Fitting a minibinder to a phage tail protein

A tyrosine on a strand, with lysine and arginine side chains nearby, marks this site on a bacteriophage HK97-gp10 tail component from Streptacidiphilus. The binder is a helical miniprotein of 88 residues.

Target: MAFAYTFDLTRTEIEELLASASNFSGLFGGLKKKILASASARIAERNEGKVTVELSETGIRLTDDRGVRDMVWAKVHYVVERPGLWTTQDVEHGAAILPASAVPEEDRAALAEQLRAWVGGKYTVRDGGVGR

Starting binder: SSEEKEELVREMKRAFEELKRIAERHPSPFTETFEDLFAYLERAMASFDRAKREGDEAEAEKQIQRALYILAIILEIFDEMAEEERSQ

Folding the sequences together gives this model.
């Protein structure tokens, strides 16, 4: 089973999504905040503009004007479902973002269920997830 | 600035040692993930130190950004562990 979505986010929208998704009250929260401030512009630049995301049993493929990023579930470090977005990261390809606004409401429960099945124990829900 | 970058590197190295100690004491579903990430972080920091000694500023900047990114991933996982403990 496969899912495909197209969305167009500005740099500012991505930075706001990343900031709202972060918890800075934990251990080394100050350092985490410095890191995000340094990294968020680069993450936003990598993910801004028109992006098509394809999700399948193999992984997530992101296609845009810069090219294609294929992130295999076996190599990602985690997938997090949060209010407003899904994120995933690996060391080689960086951060990938799927805003909940790009996913029709009728797809959200099925997508979340399928991602959990594909990703396994590395799938995490924070703050109630994207809602269904 | 160079001085701010050096301070950030020292802060990162201190955090790395503490986080490694904590992860070793607290087995979790993320234990193998931590082992991999700590190895990646250590390699990136070694590459940064080498680039600085060789005067390769472009490589040094690349490696420090990689190291910071890896540390951010580690910190995010620790936040997940803390949140699960509060929920249990």
């Amino acid at each position: 089973m496969a899912f495909a979505y197209t969305f167009d986010l500005t740099r500012t929208e991505i930075e706001e999504l990343l900031a709202s998704a972060s918890n800075f009250s934990g251990l080394f929260g100050g350092l985490k905040k410095k890191i995000l401030a340094s990294a968020s512009a680069r993450i936003a630049e990598r993910n801004e503009g028109k992006v098509t995301v394809e999700l399948s049993e193999t992984g997530i493929r992101l296609t845009d004007d810069r090219g294609v990023r294929d992130m295999v579930w076996a190599k990602v470090h985690y997938v997090v479902e949060r209010p407003g977005l899904w994120t995933t990261q690996d060391v080689e390809h960086g951060a990938a973002i799927l805003p909940a606004s790009a996913v029709p409401e009728e797809d959200r429960a099925a997508l979340a269920e399928q991602l959990r099945a594909w990703v396994g124990g590395k799938y995490t829900v924070r703050d109630g997830g994207v809602g269904r | 600035s160079s001085e701010e970058k050096e301070e950030l590197v020292r802060e990162m190295k201190r955090a790395f040692e503490e986080l490694k100690r904590i992860a070793e004491r607290h087995p979790s579903p993320f234990t193998e993930t931590f082992e991999d990430l700590f190895a990646y972080l250590e390699r990136a920091m070694a590459s940064f130190d080498r680039a600085k000694r060789e005067g390769d500023e472009a490589e040094a900047e690349k490696q420090i950004q990689r190291a910071l990114y890896i540390l951010a991933i580690i910190l995010e996982i620790f936040d997940e562990m803390a949140e699960e403990e509060r929920s249990q």

Every structure and outcome here comes from computation, and none from an assay. Each candidate makes substitutions in the working design, the best binder so far, and is compared with it.

Candidate 1. What do L8→Q in helix 1 and I70→M in helix 3 do? Result: Predicted binding is reduced. L8 only grazes target L31 and K34, while I70 rests on target V91. The candidate has no reliable pose, so the cause remains open.

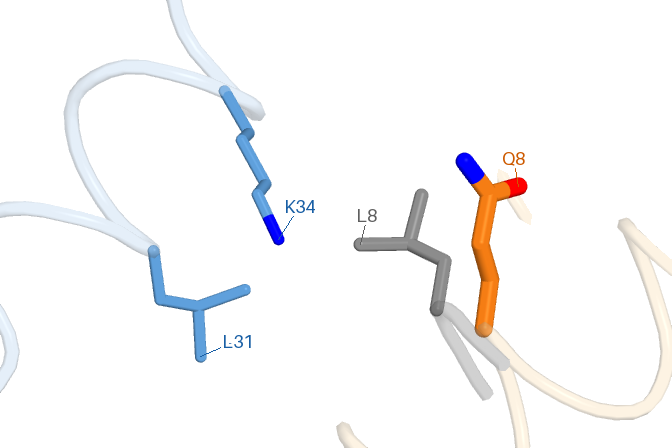
L8→Q is overlaid on the earlier pose, with the old side chain gray, the new one orange and target L31 and K34 blue. Dashes in these pictures mark polar contacts in a single prediction; the text follows the consensus of the predictions, so the two can differ.

Candidate 2. How do F30→A in a loop and E76→M in helix 3 fare? Result: The predicted effect is strongly negative. F30 hardly reaches target T124, but E76 lies against target Y78 and forms salt bridges with K32, R82 and R126. The new pose is uncertain, though methionine could not supply that charge pairing.

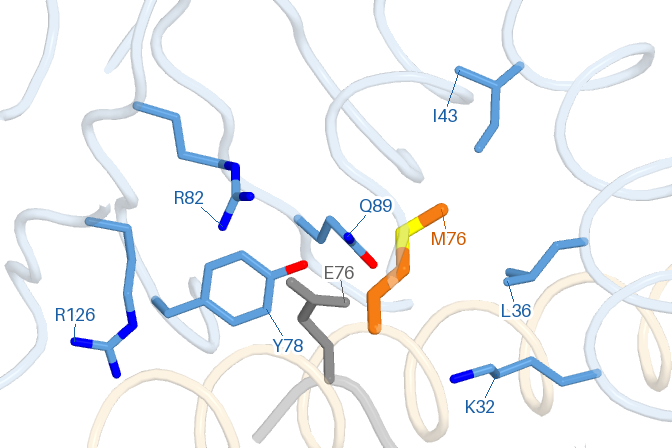
E76→M is shown with target K32, Y78, R82 and R126.

Candidate 3. What about L37→M in helix 2 and L75→F in helix 3? Result: The pair comes out behind in the prediction. M37 keeps leucine's contact with target H77, and F75 adds target I35 to F28 and K32. However, binder E76 loses its bridge to K32, a possible cost of the larger neighbour.

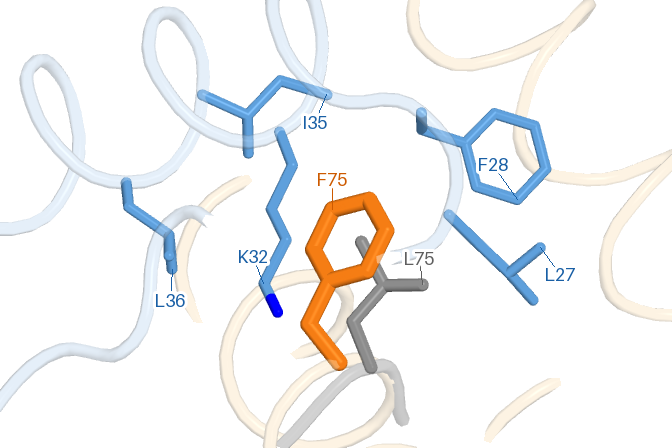
L75→F is shown with target F28, K32 and I35.

Candidate 4. What follows from E11→K in helix 1 and D79→H in helix 3? Result: They are predicted to be very harmful. E11 touches target L31 and pairs with K34, while D79 pairs with target K32. No dependable pose emerges, but reversing one charge and removing the other plausibly suits these lysines poorly.

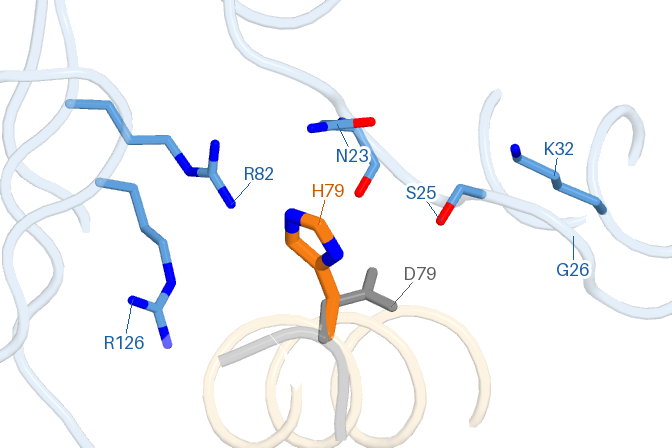
D79→H is shown with target K32, R82 and R126.

Candidate 5. And I70→T with E76→L, both in helix 3? Result: Predicted binding is sharply reduced. Threonine offers target V91 less nonpolar surface, and leucine cannot replace E76's salt bridges. Without a trustworthy pose this is inference, but it echoes candidate 2.

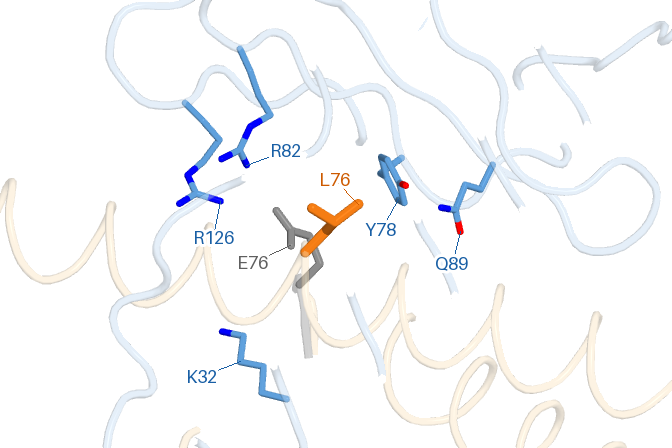
E76→L is shown with target K32, Y78, R82 and R126.

Candidate 6. How does helix 3 take L75→F, I77→W and E80→N? Result: Predicted binding is essentially unchanged. F75 adds target L31 and I35, W77 spreads from target Y78 to H77 and K122, and N80 trades a salt bridge with target R126 for a hydrogen bond. Binder E76 again loses its bridge to target K32, so gains and losses may cancel. The starting binder remains the working design.

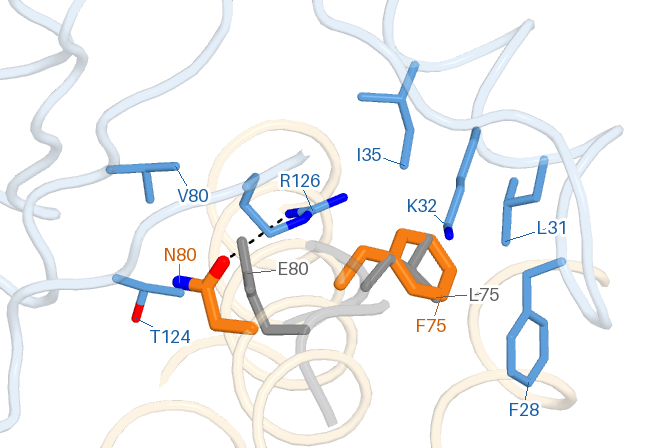
L75→F and E80→N are shown with target F28, I35, T124 and R126.

Candidate 7. What happens with E11→A in helix 1 and Q65→G in helix 3? Result: The predicted effect is negative. Alanine cannot pair with target K34, and glycine cannot make Q65's side-chain hydrogen bond to target R42. The pose is too uncertain to show whether either loss matters.

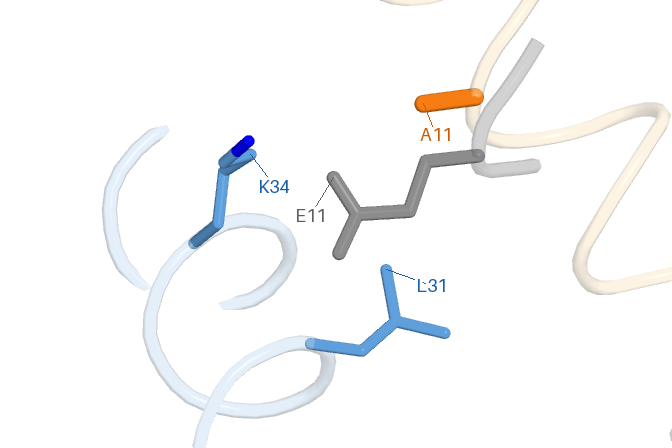
E11→A is shown with target L31 and K34.

Candidate 8. Where do E11→G in helix 1 and L37→Q in helix 2 lead? Result: This candidate comes out far behind in the prediction, with no settled pose. Glycine removes the side chain facing target L31 and K34 and may loosen the helix. Glutamine makes the contact with target H77 polar, which could also contribute.

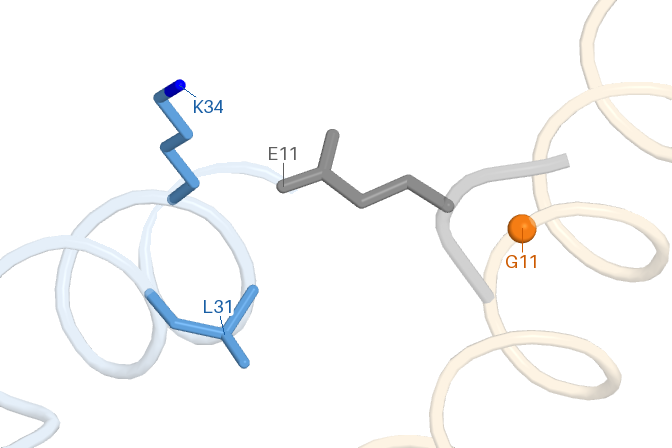
E11→G is shown with target L31 and K34.

Candidate 9. What comes of I73→T, L75→E and E80→D in helix 3? Result: Together they are predicted to be severely harmful. I73 sits against target H77, Y78 and Q89, L75 against F28 and K32, and E80 pairs with R126. The new pose is unresolved, but replacing nonpolar side chains with polar ones probably weakens the packing, and aspartate has a shorter reach.

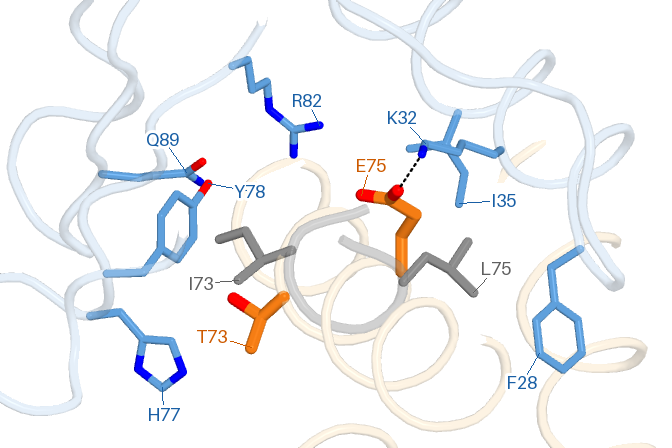
L75→E and I73→T are shown with target F28, K32, H77 and Y78.

Candidate 10. How do E11→M in helix 1, with L71→W and D79→H in helix 3, perform? Result: Predicted binding is greatly reduced. The acids facing target K34 and K32 are gone, and tryptophan may crowd L71's place against target L31 and I35. No reliable pose separates these explanations.

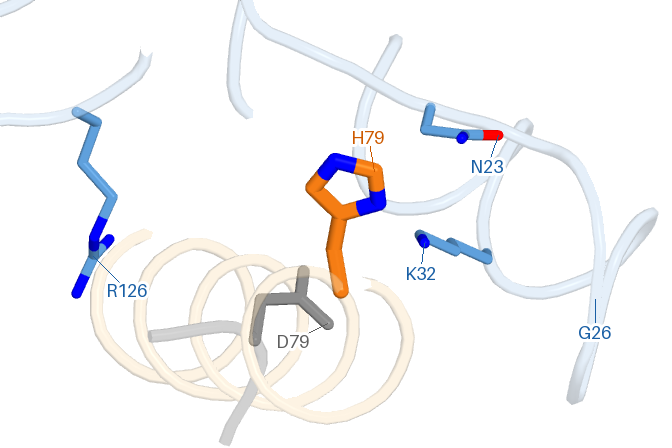
D79→H is shown with target K32 and R126.

Candidate 11. What do L68→M and E84→R do in helix 3? Result: Predicted binding is greatly improved. M68 keeps target I35 and adds S38. E84 had no steady contact, whereas R84 hydrogen-bonds to the backbone of target G121 and Y123, plausibly anchoring the helix end with its long, donor-rich side chain. Binder Y69 also shifts, gaining target I43 but losing some contact with Q89 and G94. Both substitutions enter the working design.

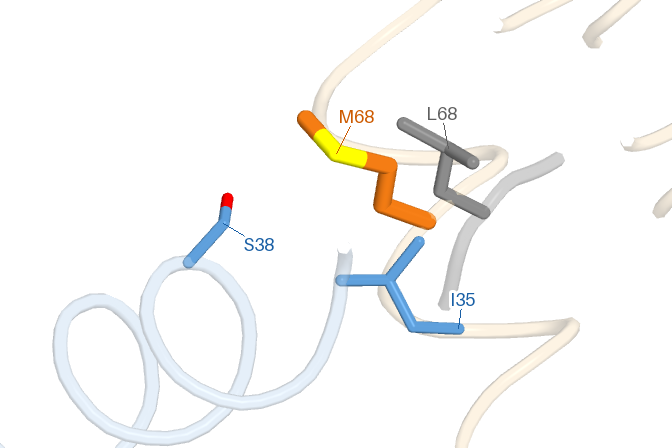
L68→M is shown with target I35 and S38.

Candidate 12. What about A15→M in helix 1 and R66→Y in helix 3? Result: The pair is predicted to be helpful. A15 touches only target F28, while M15 also reaches L31 and I35. Y66 settles against target V91, which arginine merely brushed. Better cover of nonpolar surface probably explains the gain, which comes even as binder E11 loses its bridge to target K34. Both are carried forward.

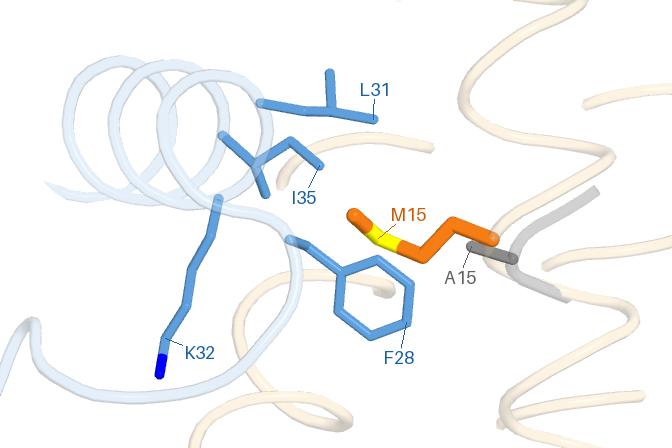
A15→M is shown with target F28, L31 and I35.

Candidate 13. How do M15→R in helix 1 and I77→V in helix 3 compare? Result: The predicted effect is strongly negative. R15 keeps target F28 but loses L31 and I35, while the smaller V77 still touches target Y78. Placing a charge at a nonpolar patch is the likelier cause, though neither substitution is tested alone.

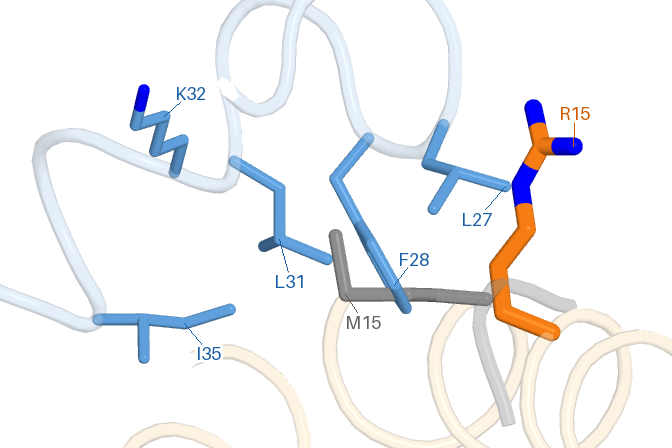
M15→R is shown with target F28, L31 and I35.

Candidate 14. What follows from R10→G, T33→D and E80→I, in helices 1, 2 and 3 respectively? Result: The trio comes out ahead in the prediction. Position 10 makes no lasting contact either way. D33 keeps threonine's contact with target H77, adding a hydrogen bond to it and a salt bridge to K122. I80 gives up the bridge to target R126 but extends its packing from T124 to Y78 and V80. The new charge pair and nonpolar fit may both help. All three join the working design.

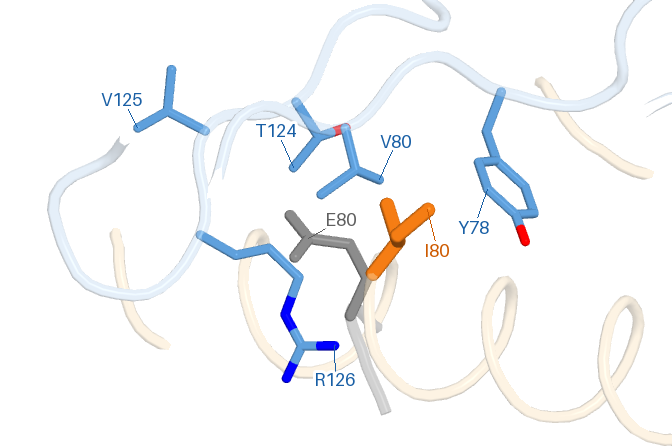
E80→I is shown with target Y78, V80, T124 and R126.

Candidate 15. And L37→G in helix 2, with Y69→M and R84→F in helix 3? Result: Predicted binding is much reduced. G37 loses target H77. M69 still lies against target R42 and I43, but lacks tyrosine's hydrogen bonds to Q89 and the A95 backbone. F84 has no steady contact where arginine bonded to target G121, Y123 and T124. Any of these losses could contribute.

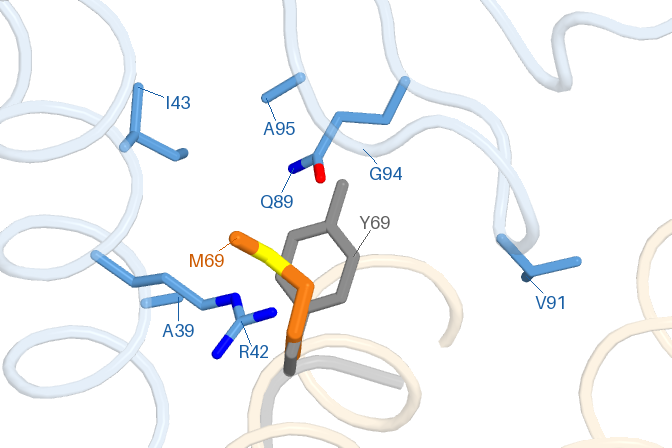
Y69→M is shown with target R42, I43, Q89 and A95.

Candidate 16. What do S2→A in helix 1, with Q65→G and M68→Q in helix 3, do? Result: They are predicted to be harmless, with no clear gain. Position 2 stays off the interface, and Q65 was by now only skimming target S38 and R42. Q68 gives up target I35 but hydrogen-bonds to S38, perhaps an even trade. The working design stays as it is.

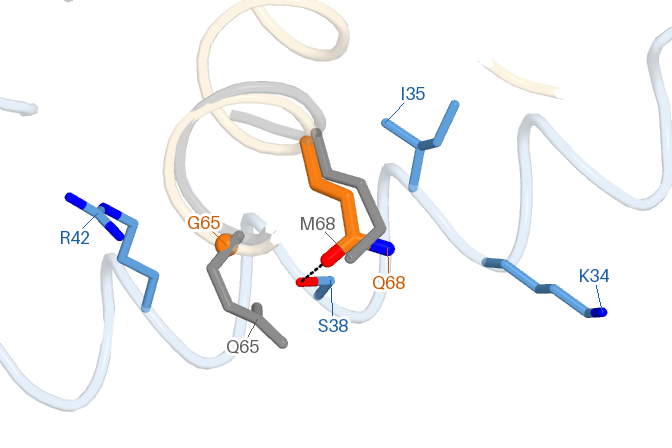
M68→Q and Q65→G are shown with target I35, S38 and R42.

The best design overall is candidate 14, far ahead of the start in the prediction and with a confidently modelled interface. It carries R10→G, A15→M, T33→D, R66→Y, L68→M, E80→I and E84→R.

Final binder: SSEEKEELVGEMKRMFEELKRIAERHPSPFTEDFEDLFAYLERAMASFDRAKREGDEAEAEKQIQYAMYILAIILEIFDIMAERERSQ

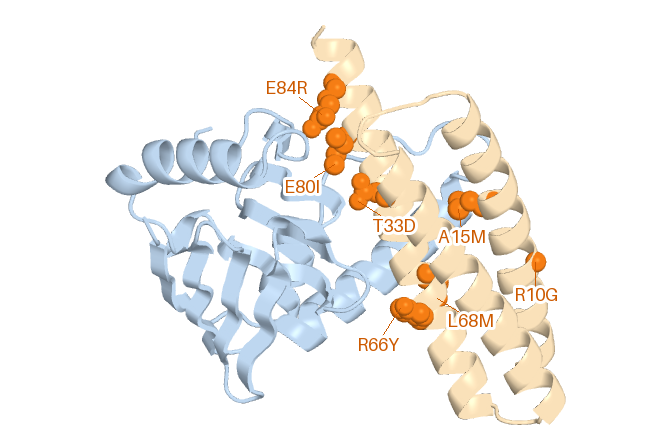
The final complex shows the target in pale blue, the binder in pale orange and the substituted side chains as orange spheres.

What does this target want? Substitutions always come in groups, so each position's role is inferred. The predictions favor nonpolar cover for target F28, L31 and I35, supplied by binder M15 with L71 and L75. They also favor binder L37, Y66, I73, I77 and I80 against the surface formed by target H77, Y78, V80 and V91.

Around that packing, they favor acids at binder position 76 for target R82 and R126, at 79 for K32, and at 33 for K122. Binder Y69 and R84 provide hydrogen-bond donors that reach the target backbone. Positions 65 and 68 appear more forgiving, and neither E11 nor E80 seems to need its salt bridge. The predictions disfavor candidates that put charge at 15 or 75, remove the acids at 76 or 79, strip the nonpolar side chain from 37, or take the donors from 69 and 84.